Biochemist: What is the target?

Structural biologist: It is bL25, a protein of the large ribosomal subunit, from Pseudomonadota. The site combines a helical stretch, a neighbouring strand and nearby loops. Plausible as they may seem, all the structures and binding effects here are computed, not measured.

Biochemist: The target sequence is: MSYELIAAKRVDLGTGASRRLRRAGKLPAVVYGAGKDAVSLELDHNTLYHAVKHADFHTSVLELVIDGQKEQVKVAAFQMHPYKQQVLHIDFARV

The starting minibinder, 83 residues long, is: SYDEEILEELLRAARKSLRELRANRKSKKVRRRARKEYRILKMIARMQRQELEMRGDLSPRKAELLSEVDSVLRKMERILRSQ

Folding the sequences together gives this model.
Amino acid sequence: MSYELIAAKRVDLGTGASRRLRRAGKLPAVVYGAGKDAVSLELDHNTLYHAVKHADFHTSVLELVIDGQKEQVKVAAFQMHPYKQQVLHIDFARV
Amino acid sequence: SYDEEILEELLRAARKSLRELRANRKSKKVRRRARKEYRILKMIARMQRQELEMRGDLSPRKAELLSEVDSVLRKMERILRSQ
Repeated sequence: MSYELIAAKRVDLGTGASRRLRRAGKLPAVVYGAGKDAVSLELDHNTLYHAVKHADFHTSVLELVIDGQKEQVKVAAFQMHPYKQQVLHIDFARV
Repeated sequence: SYDEEILEELLRAARKSLRELRANRKSKKVRRRARKEYRILKMIARMQRQELEMRGDLSPRKAELLSEVDSVLRKMERILRSQ
């Protein structure tokens, strides 16, 4: 299955920023690797929550669209809330 | 249903992971990959059980699929704990 994820660069990184982001239906993420600087991101929570339930999502090369610019990535790590239906954070590694 | 398809995918992925682990159980590379796969598959199974329980939609078929996934994961864990 081919996966495309829409993301935006985060500007607000201060204390409480992640809570504000999640209240807006977004989740914090990061992309790193391939000799490029790490970039803090936000994605739509529900889109990602449904994608992570697929086993092949975690082994696939994903298309990450950051402010209209495409990068190929894989899931490097993700964290779920222990008792809510909530993705807390996801890391992407550039391919 | 969609939920059943997700659980069937999960079971297939778990079975594939177990087969490879059994075939190469002394390989450090294979064991390392299997530990990562085990953690991911276990997390997905937990997500699905919690969601289905919350919705009241854990039908006998879905419970059976989750039980089969759990059984495969226990077999993987036994191999991964052994030398």

How do they meet?

Structural biologist: The binder's first helix lies against the target's Lys53 and His54. Its second helix runs across the target's Tyr49, Val52, Lys53 and His58, the strand residues Phe78 and Met80, and the loop residues Pro82 and Gln85.

Biochemist: What happens when the binder takes Ile6Val, Gln50Arg and Glu51Thr together?

Structural biologist: That mutant comes out far behind the starting design in the prediction. Ile6 rested against the target's Lys53 and His54, Gln50 hydrogen-bonded to the Pro82 backbone, and Glu51 had a hydrogen bond to Tyr49 and a salt bridge to Lys53. The mutant cannot be placed reliably, and no single edit can be blamed.

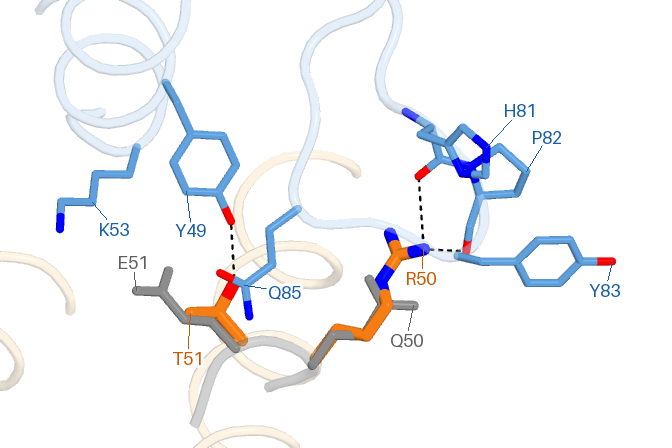
Glu51Thr and Gln50Arg near the target's Tyr49, Lys53, Pro82 and Gln85, with old side chains gray, new ones orange and target residues blue. The close-ups each come from a single predicted structure, whose polar contacts are dashed; the text counts only contacts that most of the models share.

Biochemist: And Met47Ile, in the binder's second helix?

Structural biologist: It comes out level in the prediction, so the starting design stays. Methionine lay against the target's Tyr49, Val52 and Met80; isoleucine keeps Tyr49 and Met80 but trades Val52 for Lys53. This patch seems to accept either hydrophobic shape.

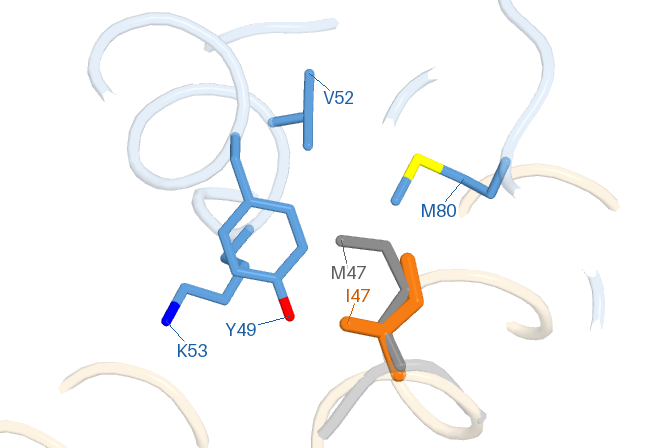
Met47Ile with the target's Tyr49, Val52, Lys53 and Met80.

Biochemist: What about Leu41Phe, in the same helix?

Structural biologist: The prediction puts it plainly ahead, making it the best design so far. Leucine only grazed the target's Ala55, whereas phenylalanine settles against it. The larger ring probably covers surface that leucine could hardly reach, outweighing the binder's Met47 losing touch with Val52.

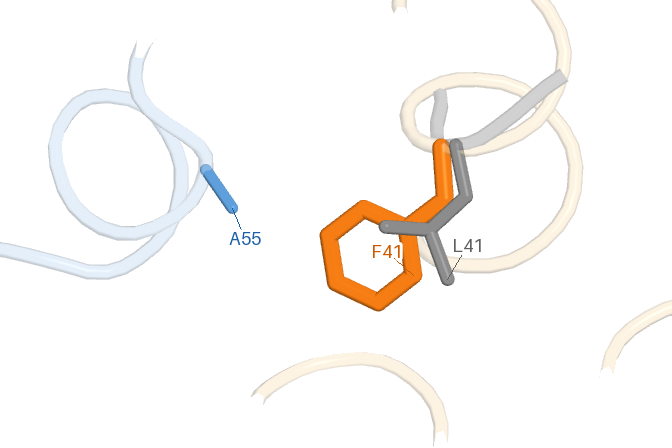
Leu41Phe beside the target's Ala55.

Biochemist: With Phe41 carried forward, how do Arg19Lys, Glu51Ser and Ala63Lys fare?

Structural biologist: They come out far behind in the prediction. Binder positions 19 and 63, in the first and third helices, have no lasting target contact before or after. Ser51 gives up glutamate's bonds to the target's Tyr49 and Lys53 and merely brushes Gln85. That is the likeliest cause, though this mutant does not isolate it.

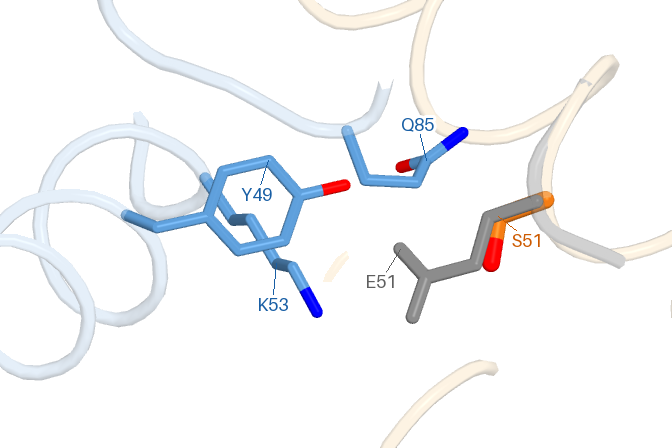
Glu51Ser with the target's Tyr49, Lys53 and Gln85.

Biochemist: What does Glu51Tyr do alone?

Structural biologist: In the prediction it falls far behind the best design so far, with no dependable binding position. Glutamate could both accept a hydrogen bond from the target's Tyr49 and pair with the positive Lys53. A bulky, neutral tyrosine presumably cannot fill that role.

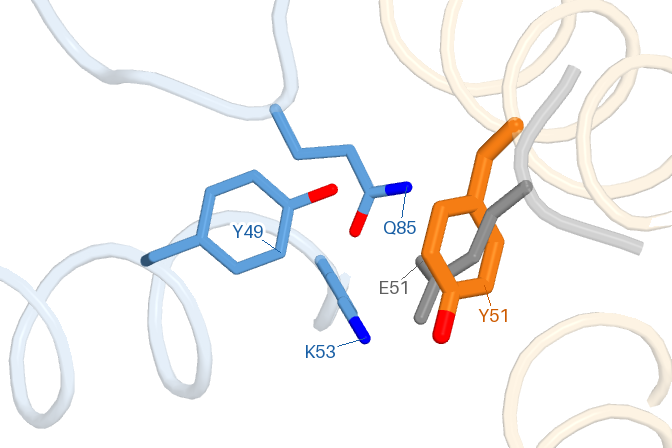
Glu51Tyr with the target's Tyr49, Lys53 and Gln85.

Biochemist: And Ile40Thr, in the second helix?

Structural biologist: This mutant lands far behind in the prediction, and its placement is uncertain. Ile40 sat against the target's His58 and Phe78. Threonine may bring a hydroxyl into a spot that prefers nonpolar contact, and it is also a poor helix former.

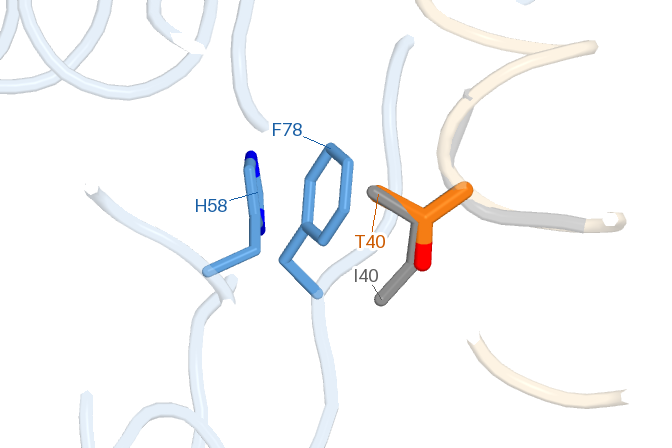
Ile40Thr, laid onto the earlier design's pose, with the target's His58 and Phe78.

Biochemist: How about Ile6Glu, in the first helix?

Structural biologist: It comes out far behind in the prediction. Isoleucine leaned on the target's Lys53 and His54, and with glutamate no trustworthy complex emerges. An acid near a lysine sounds attractive, but this position probably needs hydrophobic contact with the lysine's carbon chain and the histidine ring.

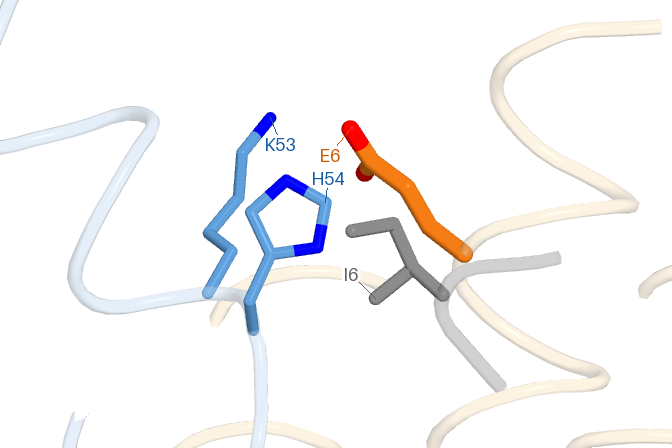
Ile6Glu with the target's Lys53 and His54.

Biochemist: What comes of Ile6Leu, Lys36Arg and Met43Ile together?

Structural biologist: They come out plainly ahead in the prediction, and all three join Phe41 in the best design so far. Leu6 keeps the contacts with the target's Lys53 and His54. In the second helix, Lys36 only skimmed Val75 and Ala76, while Arg36 hydrogen-bonds to the backbones of His58 and Val75, a job its guanidinium group suits. Ile43 retains Phe78 but lets go of Met80. The binder's Glu9 also gains hydrogen bonds to the Ala55 and Asp56 backbones, and its Met47 regains Val52. The credit belongs to the set.

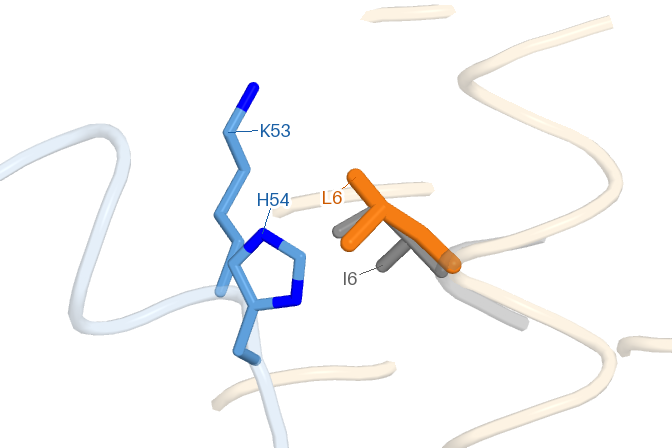
Ile6Leu with the target's Lys53 and His54.

Biochemist: From there, what about Leu6Arg, Glu9Arg and Arg36Gln?

Structural biologist: The prediction leaves that mutant far behind, without a reliable position on the target. The edits replace Leu6's hydrophobic contact, Glu9's hydrogen bonds to the target's His54 and nearby backbone, and Arg36's backbone bonds. New positive charges near the target's Lys53 could be unwelcome, but the effects cannot be separated.

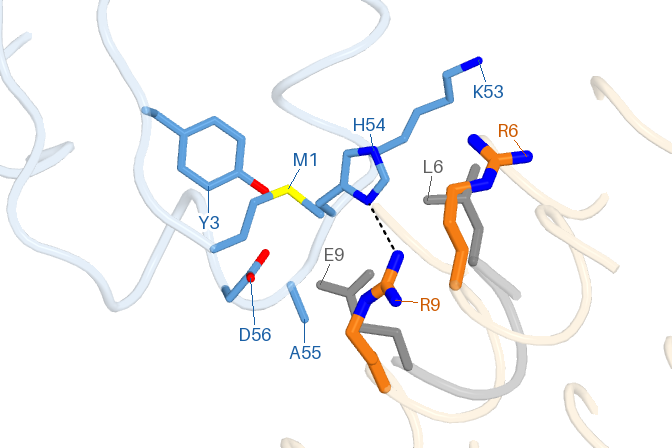
Glu9Arg and Leu6Arg with the target's Lys53, His54, Ala55 and Asp56.

Biochemist: And Leu10Trp, Ile44Trp and Gln50Leu?

Structural biologist: These end up far behind in the prediction. In the best design so far, Ile44 lies against the target's Lys53, while Leu10 and Gln50 just brush Ala55 and Pro82, respectively. The tryptophans may be too bulky to fit between the proteins, though with no credible docking that remains a guess.

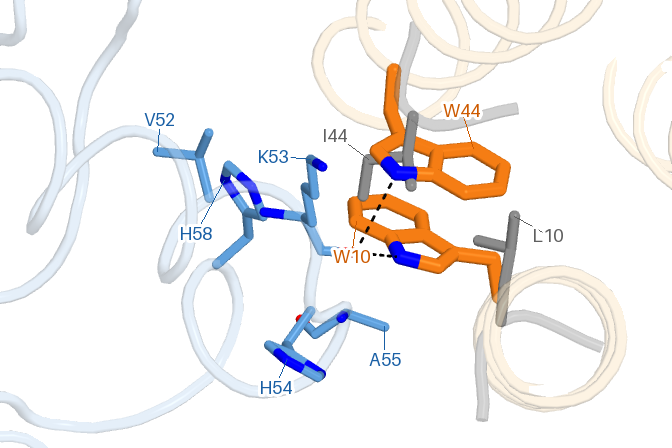
Leu10Trp and Ile44Trp with the target's Val52, Lys53, His54, Ala55 and His58.

Biochemist: How does the binder take Leu6Gln, Glu9Gln and Arg36Ile?

Structural biologist: It comes out far behind in the prediction. Gln6 hydrogen-bonds to the target's His54 but loses Lys53. Gln9 leaves His54 and bonds to Asp56 and the Ala55 backbone, removing a clash of like charges with Asp56. Ile36 forfeits arginine's backbone bonds and only grazes Ala76. Other contacts appear, including the binder's Leu10 against Ala55 and its Gln48 bonding to the Lys53 backbone, but they apparently cannot repay the losses.

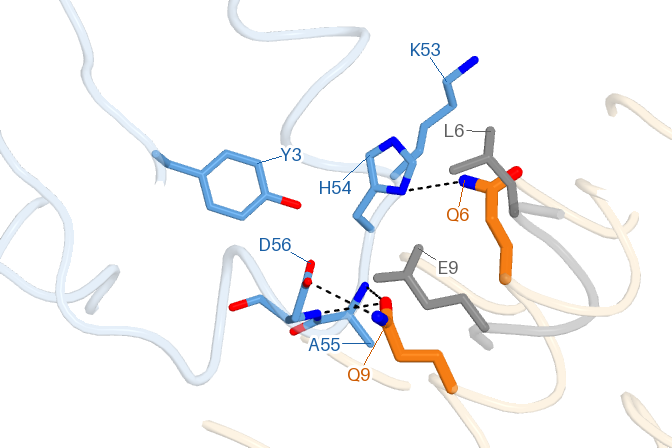
Glu9Gln and Leu6Gln with the target's Lys53, His54, Ala55 and Asp56.

Biochemist: What about Glu51Arg by itself?

Structural biologist: That edit puts the binder far behind in the prediction. The salt bridge to the target's Lys53 gives way to positive charge facing positive charge, and the Gln85 contact goes. The binder's Ile44 shifts from Lys53 to His58, its Phe41 picks up Thr59, and its Met47 loses Tyr49. As with tyrosine here, the missing carboxylate is a likely cause, now compounded by repulsion.

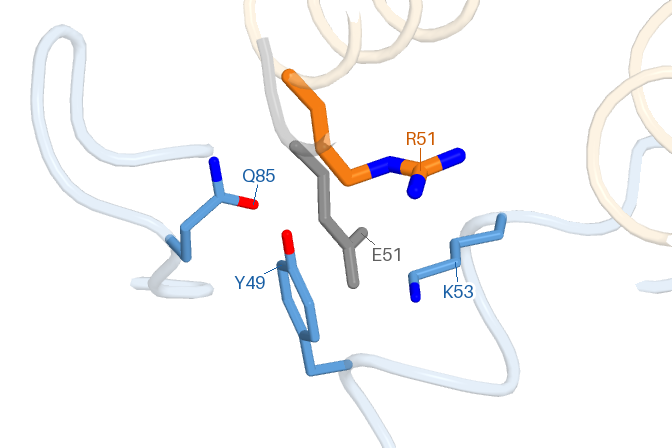
Glu51Arg with the target's Tyr49, Lys53 and Gln85.

Biochemist: And Tyr2His, at the start of the first helix?

Structural biologist: The prediction has it about even, so Tyr2 stays. Tyrosine lay against the target's His54 and hydrogen-bonded to it, while histidine makes no persistent contact. The binder's Glu9 also loses its bonds to the Ala55 and Asp56 backbones. These interactions seem to contribute little.

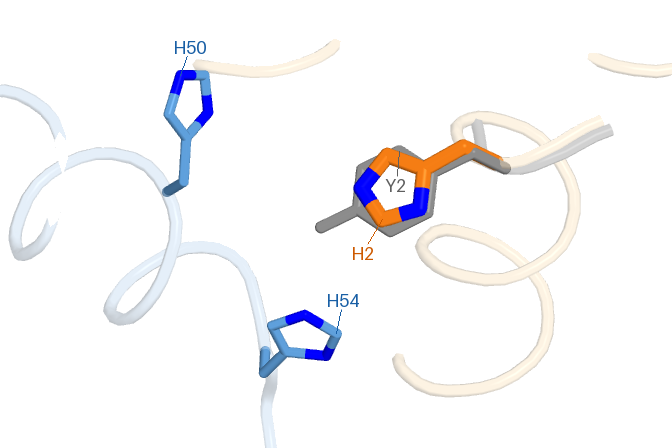
Tyr2His with the target's His50 and His54.

Biochemist: What do Leu6Ile, Arg36Met and Ile43His give?

Structural biologist: A mutant that comes out far behind in the prediction and cannot be docked with confidence. Isoleucine at position 6 served earlier designs against the target's Lys53 and His54, so suspicion falls more on the other edits. Methionine cannot make Arg36's hydrogen bonds, and histidine is more polar than the Ile43 that met the target's Phe78.

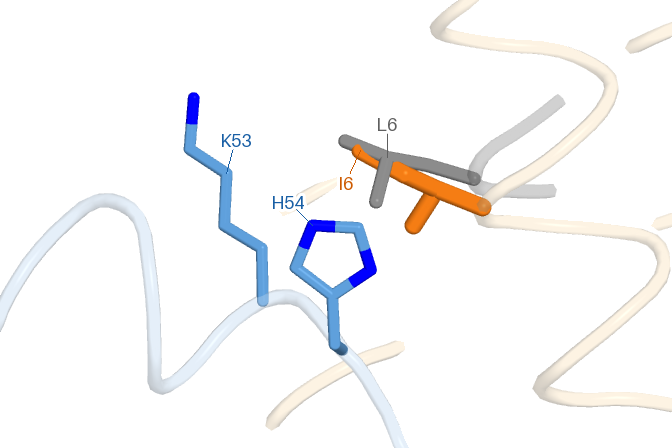
Leu6Ile with the target's Lys53 and His54.

Biochemist: How about Phe41Ile, Gln50Phe and Glu51Ser?

Structural biologist: Together they trail far behind in the prediction, with no settled binding position. The edits remove the ring that covered the target's Ala55, add a ring where Gln50 lightly met Pro82, and take away the acid paired with Lys53. Earlier mutants make that lost acid a strong suspect, though the other edits may contribute.

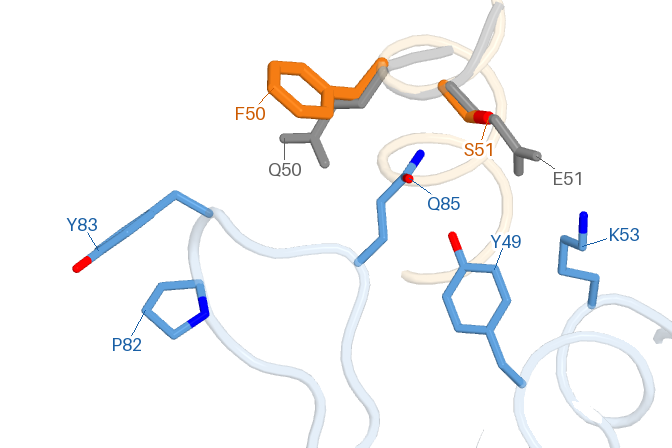
Glu51Ser and Gln50Phe, laid onto the earlier design's pose, with the target's Tyr49, Lys53, Pro82 and Gln85.

Biochemist: What does Ile40Ala do?

Structural biologist: It comes out plainly ahead in the prediction and becomes the best design so far. Alanine still touches the target's His58, and the binder's Glu37 and Phe41 now reach Thr59. Arg36, however, loses its bond to the His58 backbone and sits near the like-charged Lys74. A small side chain may let the helix settle more snugly. Size cannot be everything, since threonine fell far behind here; alanine is also nonpolar and favors a helix.

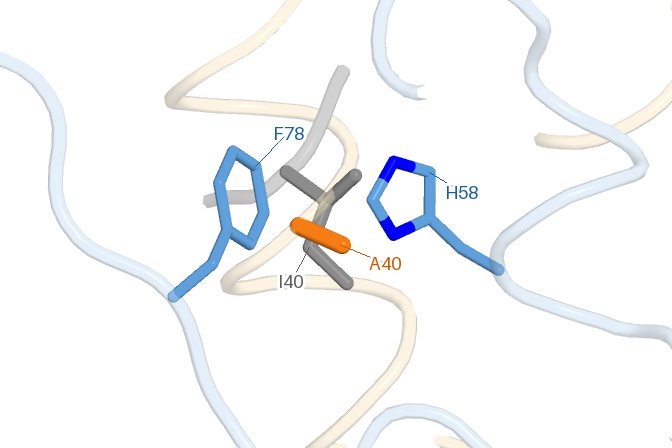
Ile40Ala with the target's His58 and Phe78.

Biochemist: With Ala40 in place, what about Leu6Tyr, Glu9Phe and Ala40Pro?

Structural biologist: In the prediction they drop far behind, and the complex is poorly defined. Aromatic rings replace Leu6, which lay against the target's Lys53 and His54, and Glu9, which hydrogen-bonded to His54. Proline could kink the second helix where it meets His58. Any of these might be responsible.

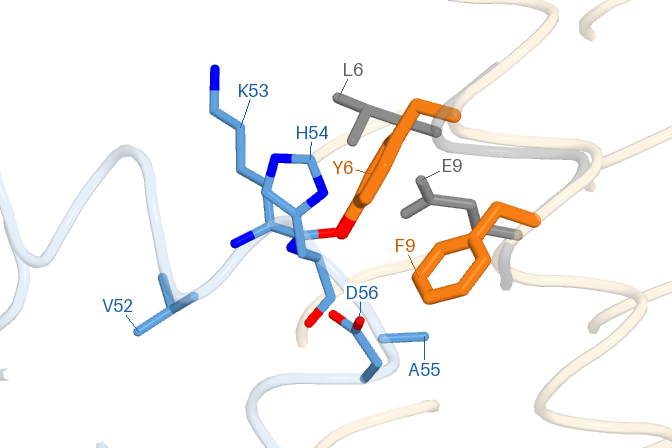
Glu9Phe and Leu6Tyr, laid onto the earlier design's pose, with the target's Lys53, His54, Ala55 and Asp56.

Biochemist: And Glu20Ala, Ser27Asp and Ser71Arg?

Structural biologist: They come out roughly level in the prediction and are not carried forward. These binder positions, in the first helix, a loop and the third helix, make no lasting target contact in either form. The binder's Arg33 gains a hydrogen bond to the target's Thr59 backbone, without evident benefit.

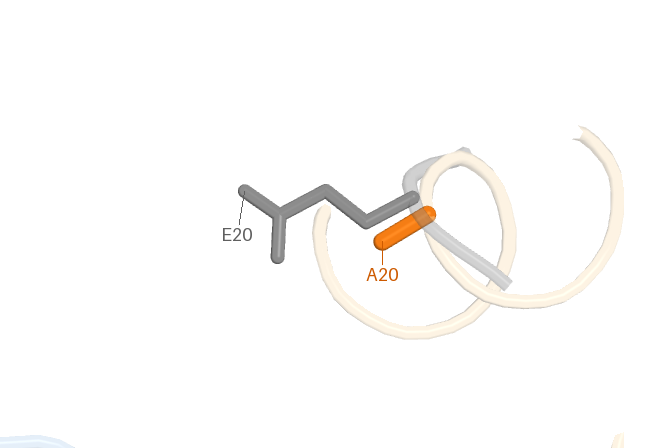
Glu20Ala, with no target residue close enough to be drawn.

Biochemist: Which design is best overall?

Structural biologist: The one carrying Ile6Leu, Lys36Arg, Ile40Ala, Leu41Phe and Met43Ile. It comes out far ahead of the start in the prediction, with a confidently modelled interface.

Its sequence is: SYDEELLEELLRAARKSLRELRANRKSKKVRRRARREYRAFKIIARMQRQELEMRGDLSPRKAELLSEVDSVLRKMERILRSQ

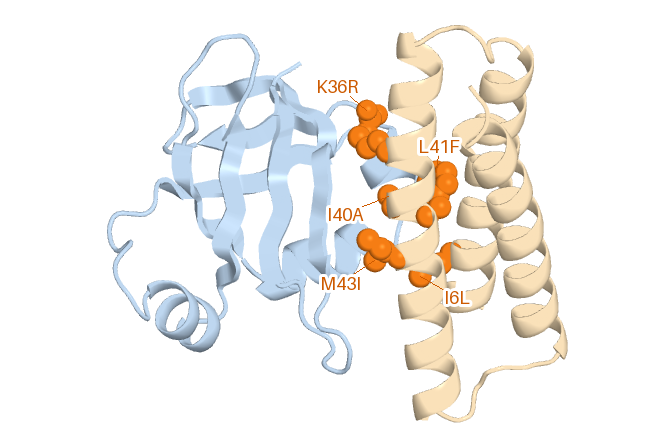
The whole final complex, with the target pale blue, the binder pale orange and side chains that differ from the start as orange spheres.

Biochemist: So what does this target want from a binder?

Structural biologist: The predictions favor glutamate at binder position 51, facing the target's Tyr49 and Lys53, and an aliphatic residue such as leucine or isoleucine at position 6, against Lys53 and His54. Along the second helix they favor small, nonpolar Ala40 by His58 and a phenylalanine at 41 over Ala55 and Thr59. Hydrophobic side chains at 43, 44 and 47 cover Phe78, Lys53, Tyr49 and Met80, with methionine or isoleucine serving at 47. Arg36 near the target's strand and Glu9 by His54 are worth keeping, though neither is tested alone, while Tyr2 looks replaceable.

The predictions argue against removing or reversing the charge at 51, placing an acid at 6, or putting threonine at 40. Less certainly, since those edits come in groups, they discourage tryptophans at 10 and 44, histidine at 43 and proline within the second helix.